# Reshaping an antibody Fv against a ribosome-associated protein

## The two partners and the site

The target is a ribosome-associated protein, or possibly one domain of it. The binder is an antibody Fv, a paired heavy-chain and light-chain variable domain.

Target sequence: MSIGDDMIRLGQFLKLADVVEAGSAVKEVLASGTVRVNGEVETRRGRQLRPGDEVTLPGEQLRVG

Starting design: VH: QVQLVQSGAEVKKPGSSVKVSCKASGGSFRNSFYSWVRQAPGQGLEWMGWILPLVGNTNYAQKFQGRVIITADESSNTAYMELNSLKSEDTAVYYCAKSILTVPLGIGGYTPDGEDIWGQGTMVTVSS VL: DIVLTQTPLSLPVSLGDQASISCRSSQSVVDKYFKSHHHWYLQKPGQSPKLLIYKISNRASGVPDRFSGSGSGTDFTLKISRVEAEDLGVYFCSQSSIEGGTTFGAGTKLELK

The two are predicted to dock like this:
């Protein structure tokens, strides 16, 4: 679900990018400390992302478009 | 123009080591994953591992665990792959590669598709 | 570990033919939390591999629409509706997971009859 042109929450972004097996996995994935936003570990599913932000997972680099 | 430029070809003796470099230009280095893939003559592609330069964490294919060391130098935007205890079957072209996926946010958003960037390859020949 | 089985290993064609390449994965689910992804690469003679299709069916930038990918579970297919000379080369499927790394199929050589 898009939230307009300039923001999306990290939890929704991970589901949109289709990198988690199920939406219920988002909390566990974030708690593991393996997700970074612009190089910094992020554990909050509500972290707001804007176009140009980079989300990094082990072995996966995503850009918010 | 994002580019990955690798070091030149090498001829090595069995039992020695090789260290191949992969210099990134025209893009973000530290937040990107760099993978190493090799291809023996006439054979398919074989993934060796990846590194995230920002943290220095790596993931190695089981086959290479204990023989491969992948590192990165942020000051030179260069990733390295070192393979130890070389054998003749390690004769191959070694590639570095990176990929990035753009995820659109909504109206006017788009995916410019997956981007995939490979170095030119480095031939490593292991012979007596 | 995941094994990808490509068929056929060699696919002789005439220009203008339709072509179909199959890739079967030994496992569809590798990690409890992270999703695995299936991709296709083309390696033309003397060149580095290039991403062709990512996440089953999405064409990479610059890839013509005569290429299509499909599949689910463990079975994936690449189709070329009308083969052109620039399409010749070796096609590799791959499966990646965030924590399990990447596996490539053995390749399918698309070549002229």

Every structure here is modelled and every outcome computed, with no experiment behind either. Residues are numbered sequentially along each chain as shown.

The site joins helix residues such as target F13, L16, A17, A25, E28 and V29 to a strand running from target E60 to G65, with loops around them. In the starting model, heavy-chain CDR-H3 lies along that strand. Its L101 and V103 form backbone-to-backbone hydrogen bonds with it, while the V103 side chain rests against target F13, L16 and A17. Heavy-chain F33 and W50 cover target P58 and G59. On the light chain, CDR-L1 reaches the helices: Y33 sits by target A25, E28 and V29, and K35 forms a salt bridge with target D18.

## The tips of CDR-H2, CDR-L3 and CDR-L1

The first candidate combines two replacements, L to T at heavy-chain position 54 and I to G at light-chain position 98. Together they are computed to be highly favorable against the starting design, and both are carried forward. Heavy-chain T54 still rests on target G39, as L54 did. Light-chain I98 packed against target P58, whereas G98 only grazes it. Light-chain F34 and E99 now pack there instead, perhaps because glycine leaves them room.

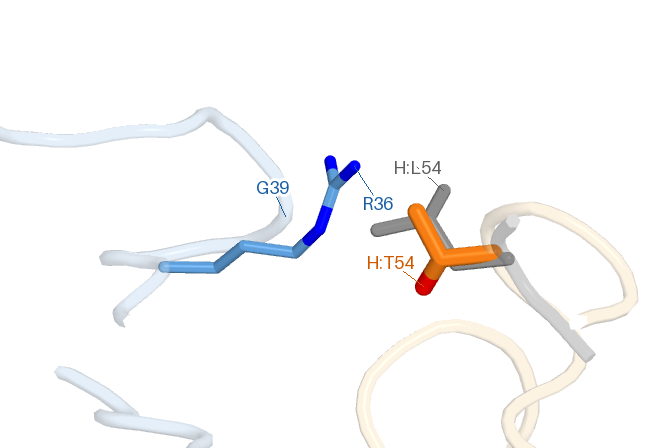
Heavy-chain L54T beside target R36 and G39, with the old side chain gray, the new one orange and the target's residues blue. Throughout, dashed lines are the polar contacts of just the one model drawn; the discussion ignores those that don't recur across predictions.

The next candidate carries N to T at heavy-chain position 57, G to L at heavy-chain position 114 and D to H at light-chain position 31. The modelled interface improves greatly over the current lead, and all three replacements are kept. Neither heavy-chain position has steady contact with the target before or after. Light-chain residue 31 lies at the margin, near target E21, so removing a negative charge there may help, though the trio cannot be separated.

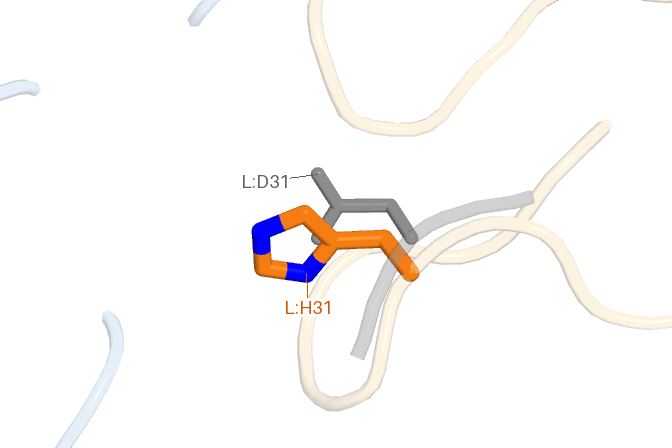
Light-chain D31H, with no target residue close enough to be drawn.

## CDR-H3 and the light-chain Y33 pocket

Here L to G at heavy-chain position 105 is paired with Y to R at light-chain position 33. The pair is expected to hurt badly, so the current lead stands. Heavy-chain L105 packs against target M7, I8, P51 and V64, and G105 has no steady contact. Light-chain R33 gains a salt bridge with target E28 but no longer covers target A25. The likelier cause is the empty space at 105, since glycine has no side chain to fill an apolar pocket.

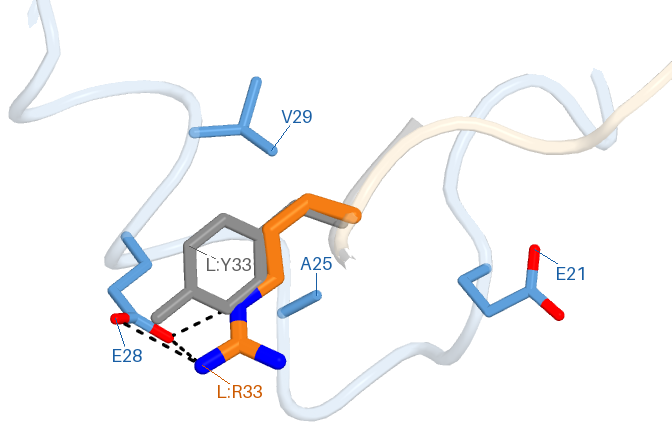
Light-chain Y33R near target E21, A25, E28 and V29.

The following candidate joins V to M at heavy-chain position 103 with Y to H at light-chain position 33. It is computed to be unfavorable, and neither replacement is retained. Yet M103 keeps the packing and backbone bonds of V103, and H33 keeps those of Y33 while adding a hydrogen bond to target E28. The contacts do not explain the result.

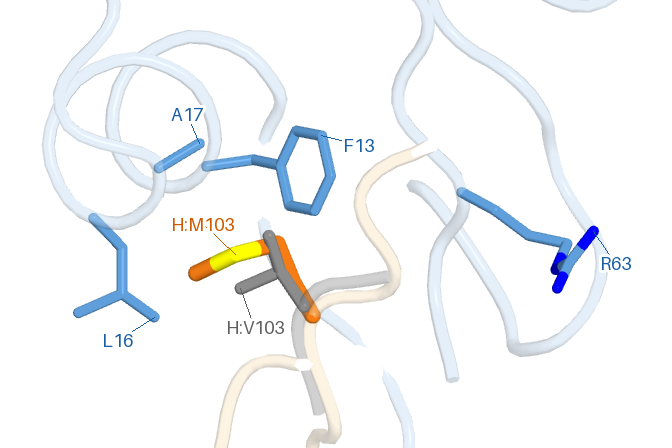
Heavy-chain V103M against target F13, L16, A17 and R63.

Next come F to S at heavy-chain position 33 and V to F at heavy-chain position 103. The modelled interface deteriorates sharply, leaving the current lead in place. Heavy-chain F103 holds the contacts of V103. Heavy-chain S33 keeps only a backbone hydrogen bond to target Q61 and gives up the packing of F33 across target T56 to E60. A small polar side chain probably cannot replace that aromatic cover, although the two changes are not tested apart.

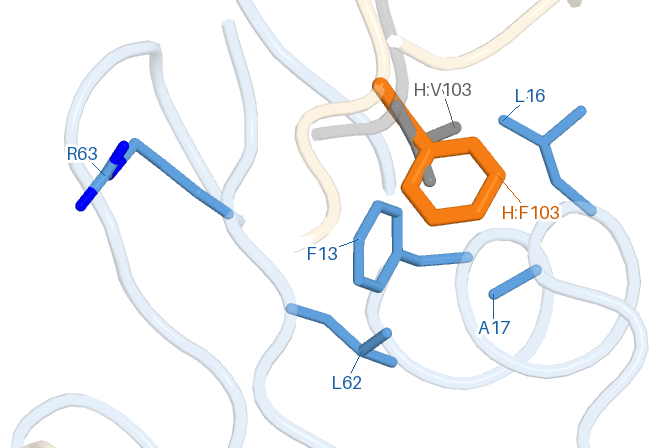
Heavy-chain V103F near target F13, L16, A17, L62 and R63.

## CDR-H1 and the arch of CDR-L1

This candidate has S to L at heavy-chain position 32 and F to N at light-chain position 34. It is predicted to be far worse than the current lead and is set aside. In the lead, heavy-chain S32 hydrogen-bonds to target Q61, and light-chain F34 packs against target V29, L57 and P58. The model settles on no reliable placement for the variant, so its new contacts cannot be read. Polar N34 may suit that apolar patch poorly.

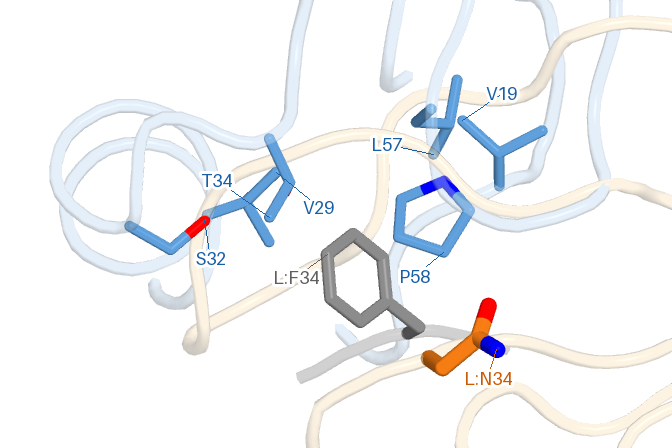
Light-chain F34N laid onto the earlier design's pose, near target V29, L57 and P58.

Three replacements follow: V to F at heavy-chain position 103, K to V at light-chain position 35 and H to Y at light-chain position 37. Their combination is expected to hurt severely, and the current lead is unchanged. Light-chain K35 had a salt bridge with target D18, and H37 had hydrogen bonds to the D18 backbone and to target E60. The new pose is too uncertain to interpret, but uncharged V35 cannot form that salt bridge, a plausible part of the loss.

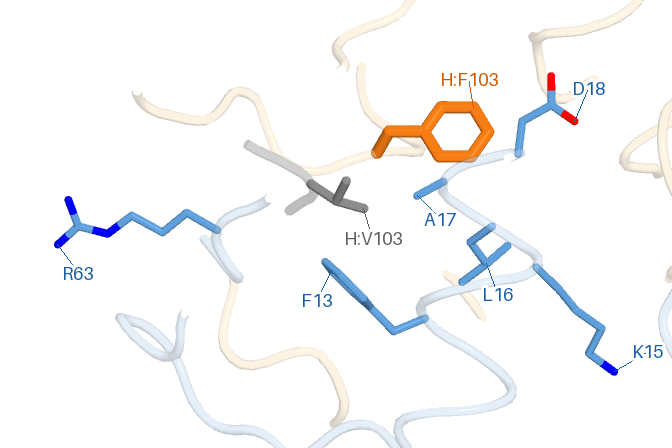
Heavy-chain V103F near target F13, L16, A17 and R63.

## CDR-L3 and the strand-pairing loop

Now S to E at light-chain position 96 is combined with G to L at light-chain position 98. The pair is computed to be unfavorable, so G98 and S96 remain. Light-chain L98 does gain packing against target L57 and P58, but F34 loses its hold on P58. Light-chain E96, where serine had no steady contact, lies close to target E60, and repulsion between like charges may outweigh the added packing.

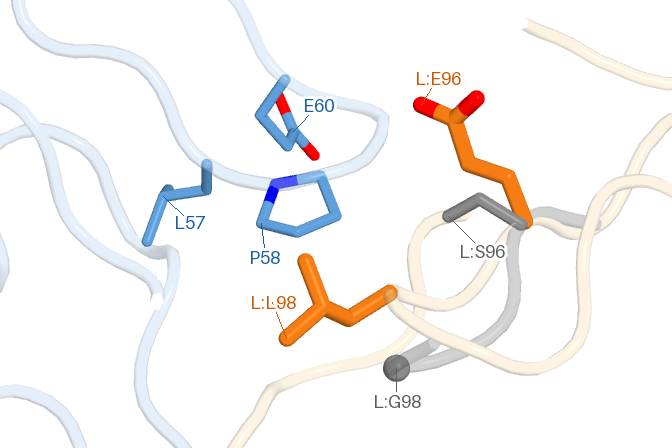
Light-chain G98L and S96E near target L57, P58 and E60.

Another candidate brings S to K at heavy-chain position 28, L to A at heavy-chain position 101 and G to M at light-chain position 100. The modelled interface deteriorates, and the current lead continues. Heavy-chain K28 stays marginal near target E54, while light-chain M100 loses the slight contact G100 had with target P58 and G59. Heavy-chain A101 keeps the backbone bonds to target Q61 and R63 but not the packing on L62, perhaps because alanine is too small to reach it.

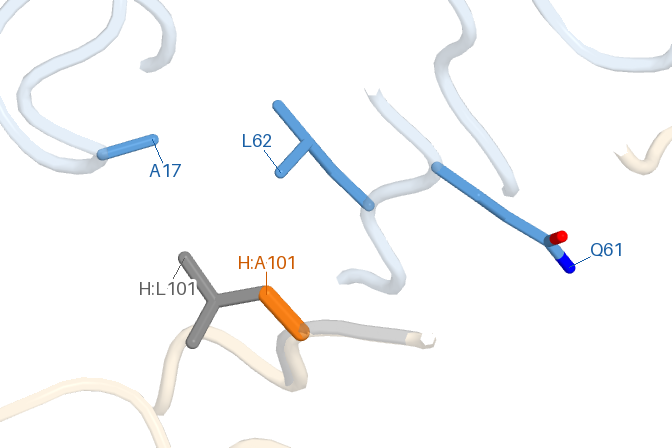
Heavy-chain L101A near target A17, Q61 and L62.

With S to G at heavy-chain position 99 and F to H at light-chain position 34, the next candidate is predicted to be much worse than the current lead, which is kept. Heavy-chain S99 only brushed target Q61, whereas light-chain F34 packed against target V29, L57 and P58. No dependable pose emerges for the pair. Histidine is aromatic too, but its greater polarity may fit this apolar surface less well.

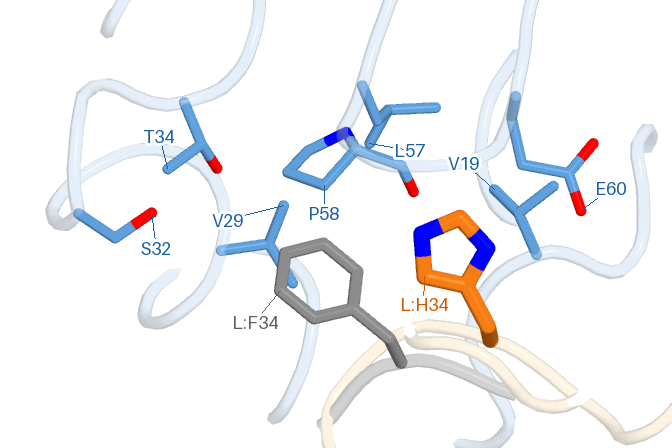
Light-chain F34H near target V29, L57, P58 and E60.

The candidate after it places S to Y at heavy-chain position 32 beside L to P at heavy-chain position 101. This pair is computed to be strongly unfavorable and is not carried forward. Heavy-chain S32 had its hydrogen bond to target Q61, and L101 its backbone pairing with target Q61 and R63. The modelled placement is unreliable, but proline lacks the backbone N–H of other residues, which may disrupt the pairing.

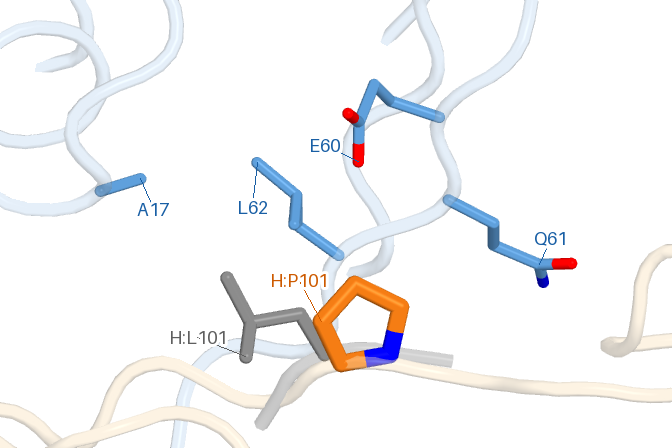
Heavy-chain L101P near target A17, E60, Q61 and L62.

## CDR-H2 and the helix-facing core

T to L at heavy-chain position 54 and H to D at light-chain position 31 restore the starting residues at both places. The modelled interface deteriorates markedly, so T54 and H31 stay. Heavy-chain T54 had rested on target G39, and light-chain H31 lay at the edge near target E21. The variant's contacts cannot be trusted, though returning a negative charge beside E21 may contribute.

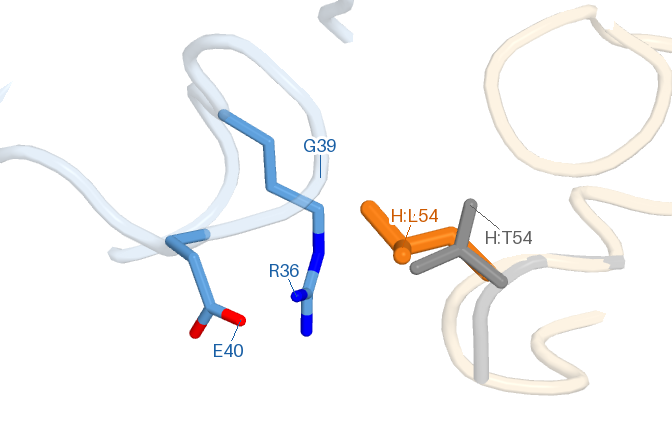
Heavy-chain T54L laid onto the earlier design's pose, near target R36, G39 and E40.

V to I at heavy-chain position 103, L to G at heavy-chain position 105 and Y to D at light-chain position 33 make up another candidate. It is expected to be far weaker than the current lead, which remains. All three positions contact the target's apolar surfaces in the lead, but the model cannot place the variant with confidence. Losing the whole L105 side chain again offers a reasonable, unproven explanation.

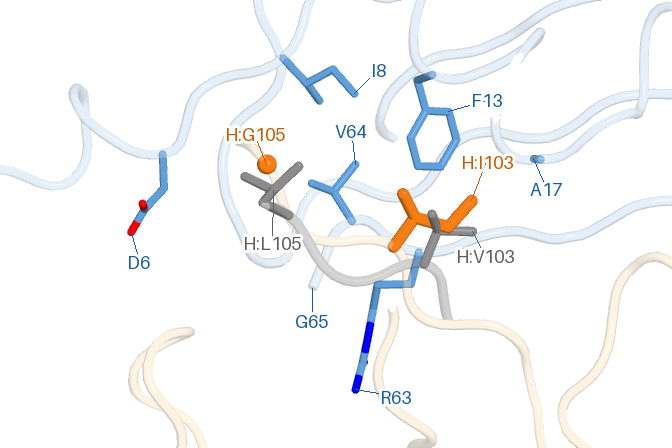
Heavy-chain V103I and L105G near target I8, F13, A17 and V64.

A further candidate holds L to W at heavy-chain position 52 and D to T at heavy-chain position 116. It is computed to be favorable, a clear gain though not a dramatic one, and becomes the current lead. Heavy-chain L52 made only light contact with target R36 and T56. W52 packs against both, and against target L57 and P58, probably because its broad aromatic side chain covers more surface. Position 116 has no steady contact either way. The gain comes despite a lost salt bridge between heavy-chain E115 and target R63.

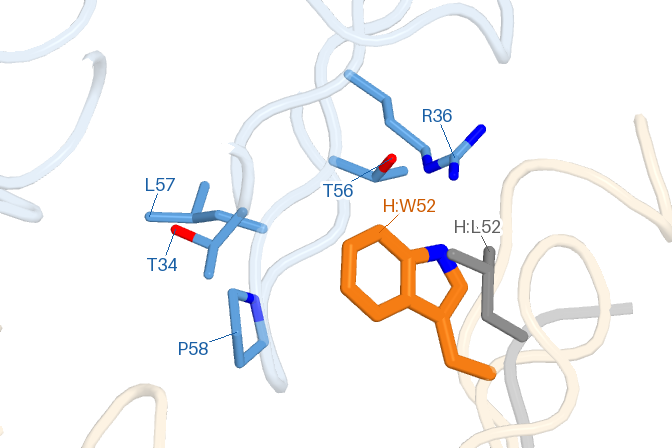
Heavy-chain L52W across target R36, T56, L57 and P58.

The candidate built on that lead has L to T at heavy-chain position 105, Y to I at light-chain position 33 and K to Y at light-chain position 35. It is predicted to be far worse, and none of the three is adopted. The whole pose shifts. Heavy-chain T105 finds new contacts around target I8, F13, L16 and G65, but light-chain I33 keeps only target A25. Light-chain Y35 still touches target D18 without the salt bridge, as expected once lysine's positive charge is gone.

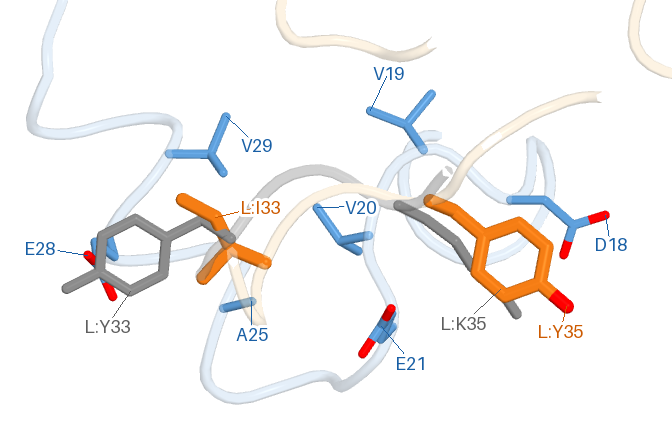
Light-chain Y33I and K35Y near target D18, E21, A25, E28 and V29.

## The assembled design

The best design overall is therefore the one that introduced heavy-chain W52 and T116, on top of heavy-chain T54, T57 and L114 and light-chain H31 and G98. It is predicted to be far better than the starting design.

Final design: VH: QVQLVQSGAEVKKPGSSVKVSCKASGGSFRNSFYSWVRQAPGQGLEWMGWIWPTVGTTNYAQKFQGRVIITADESSNTAYMELNSLKSEDTAVYYCAKSILTVPLGIGGYTPDLETIWGQGTMVTVSS VL: DIVLTQTPLSLPVSLGDQASISCRSSQSVVHKYFKSHHHWYLQKPGQSPKLLIYKISNRASGVPDRFSGSGSGTDFTLKISRVEAEDLGVYFCSQSSGEGGTTFGAGTKLELK

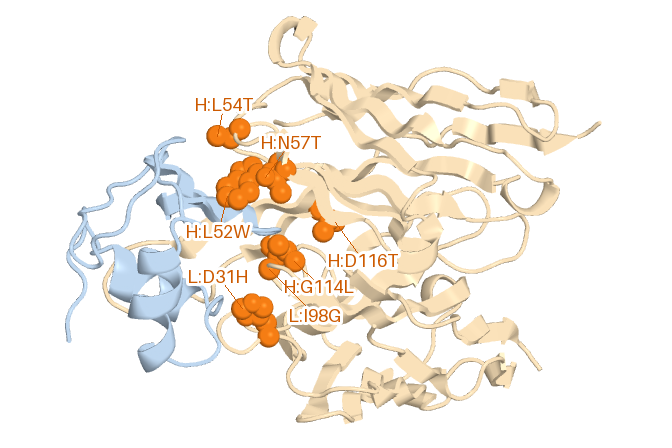
The whole final complex, with the target pale blue, the binder pale orange and the side chains that differ from the start shown as orange spheres.

## What this target wants from a binder

The predictions favor a heavy chain that pairs its CDR-H3 backbone with the target's strand at Q61, R63 and G65. Position 101 appears to want a leucine-sized apolar side chain and to tolerate proline poorly. Position 105 favors leucine, since glycine and threonine both appear only in losing combinations. V103 is a sensible default, but M, F and I were never tested alone, and M and F can keep its contacts.

Around target P58, the predictions favor aromatic cover from heavy-chain F33 and W52 and light-chain F34, with a small G98 beside them. At heavy-chain position 32, serine is preferred to leucine or tyrosine, again only in combinations.

On the helix side, light-chain K35 suits target D18 through its positive charge, and Y33 outperforms R, H, D and I in the mixtures tried. The safest course is to avoid new negative charge near target E21 or E60, and to avoid polar or undersized side chains where the target is apolar. Extra contacts alone are a poor guide: R33, H33 and L98 each gained one in a candidate predicted to be worse.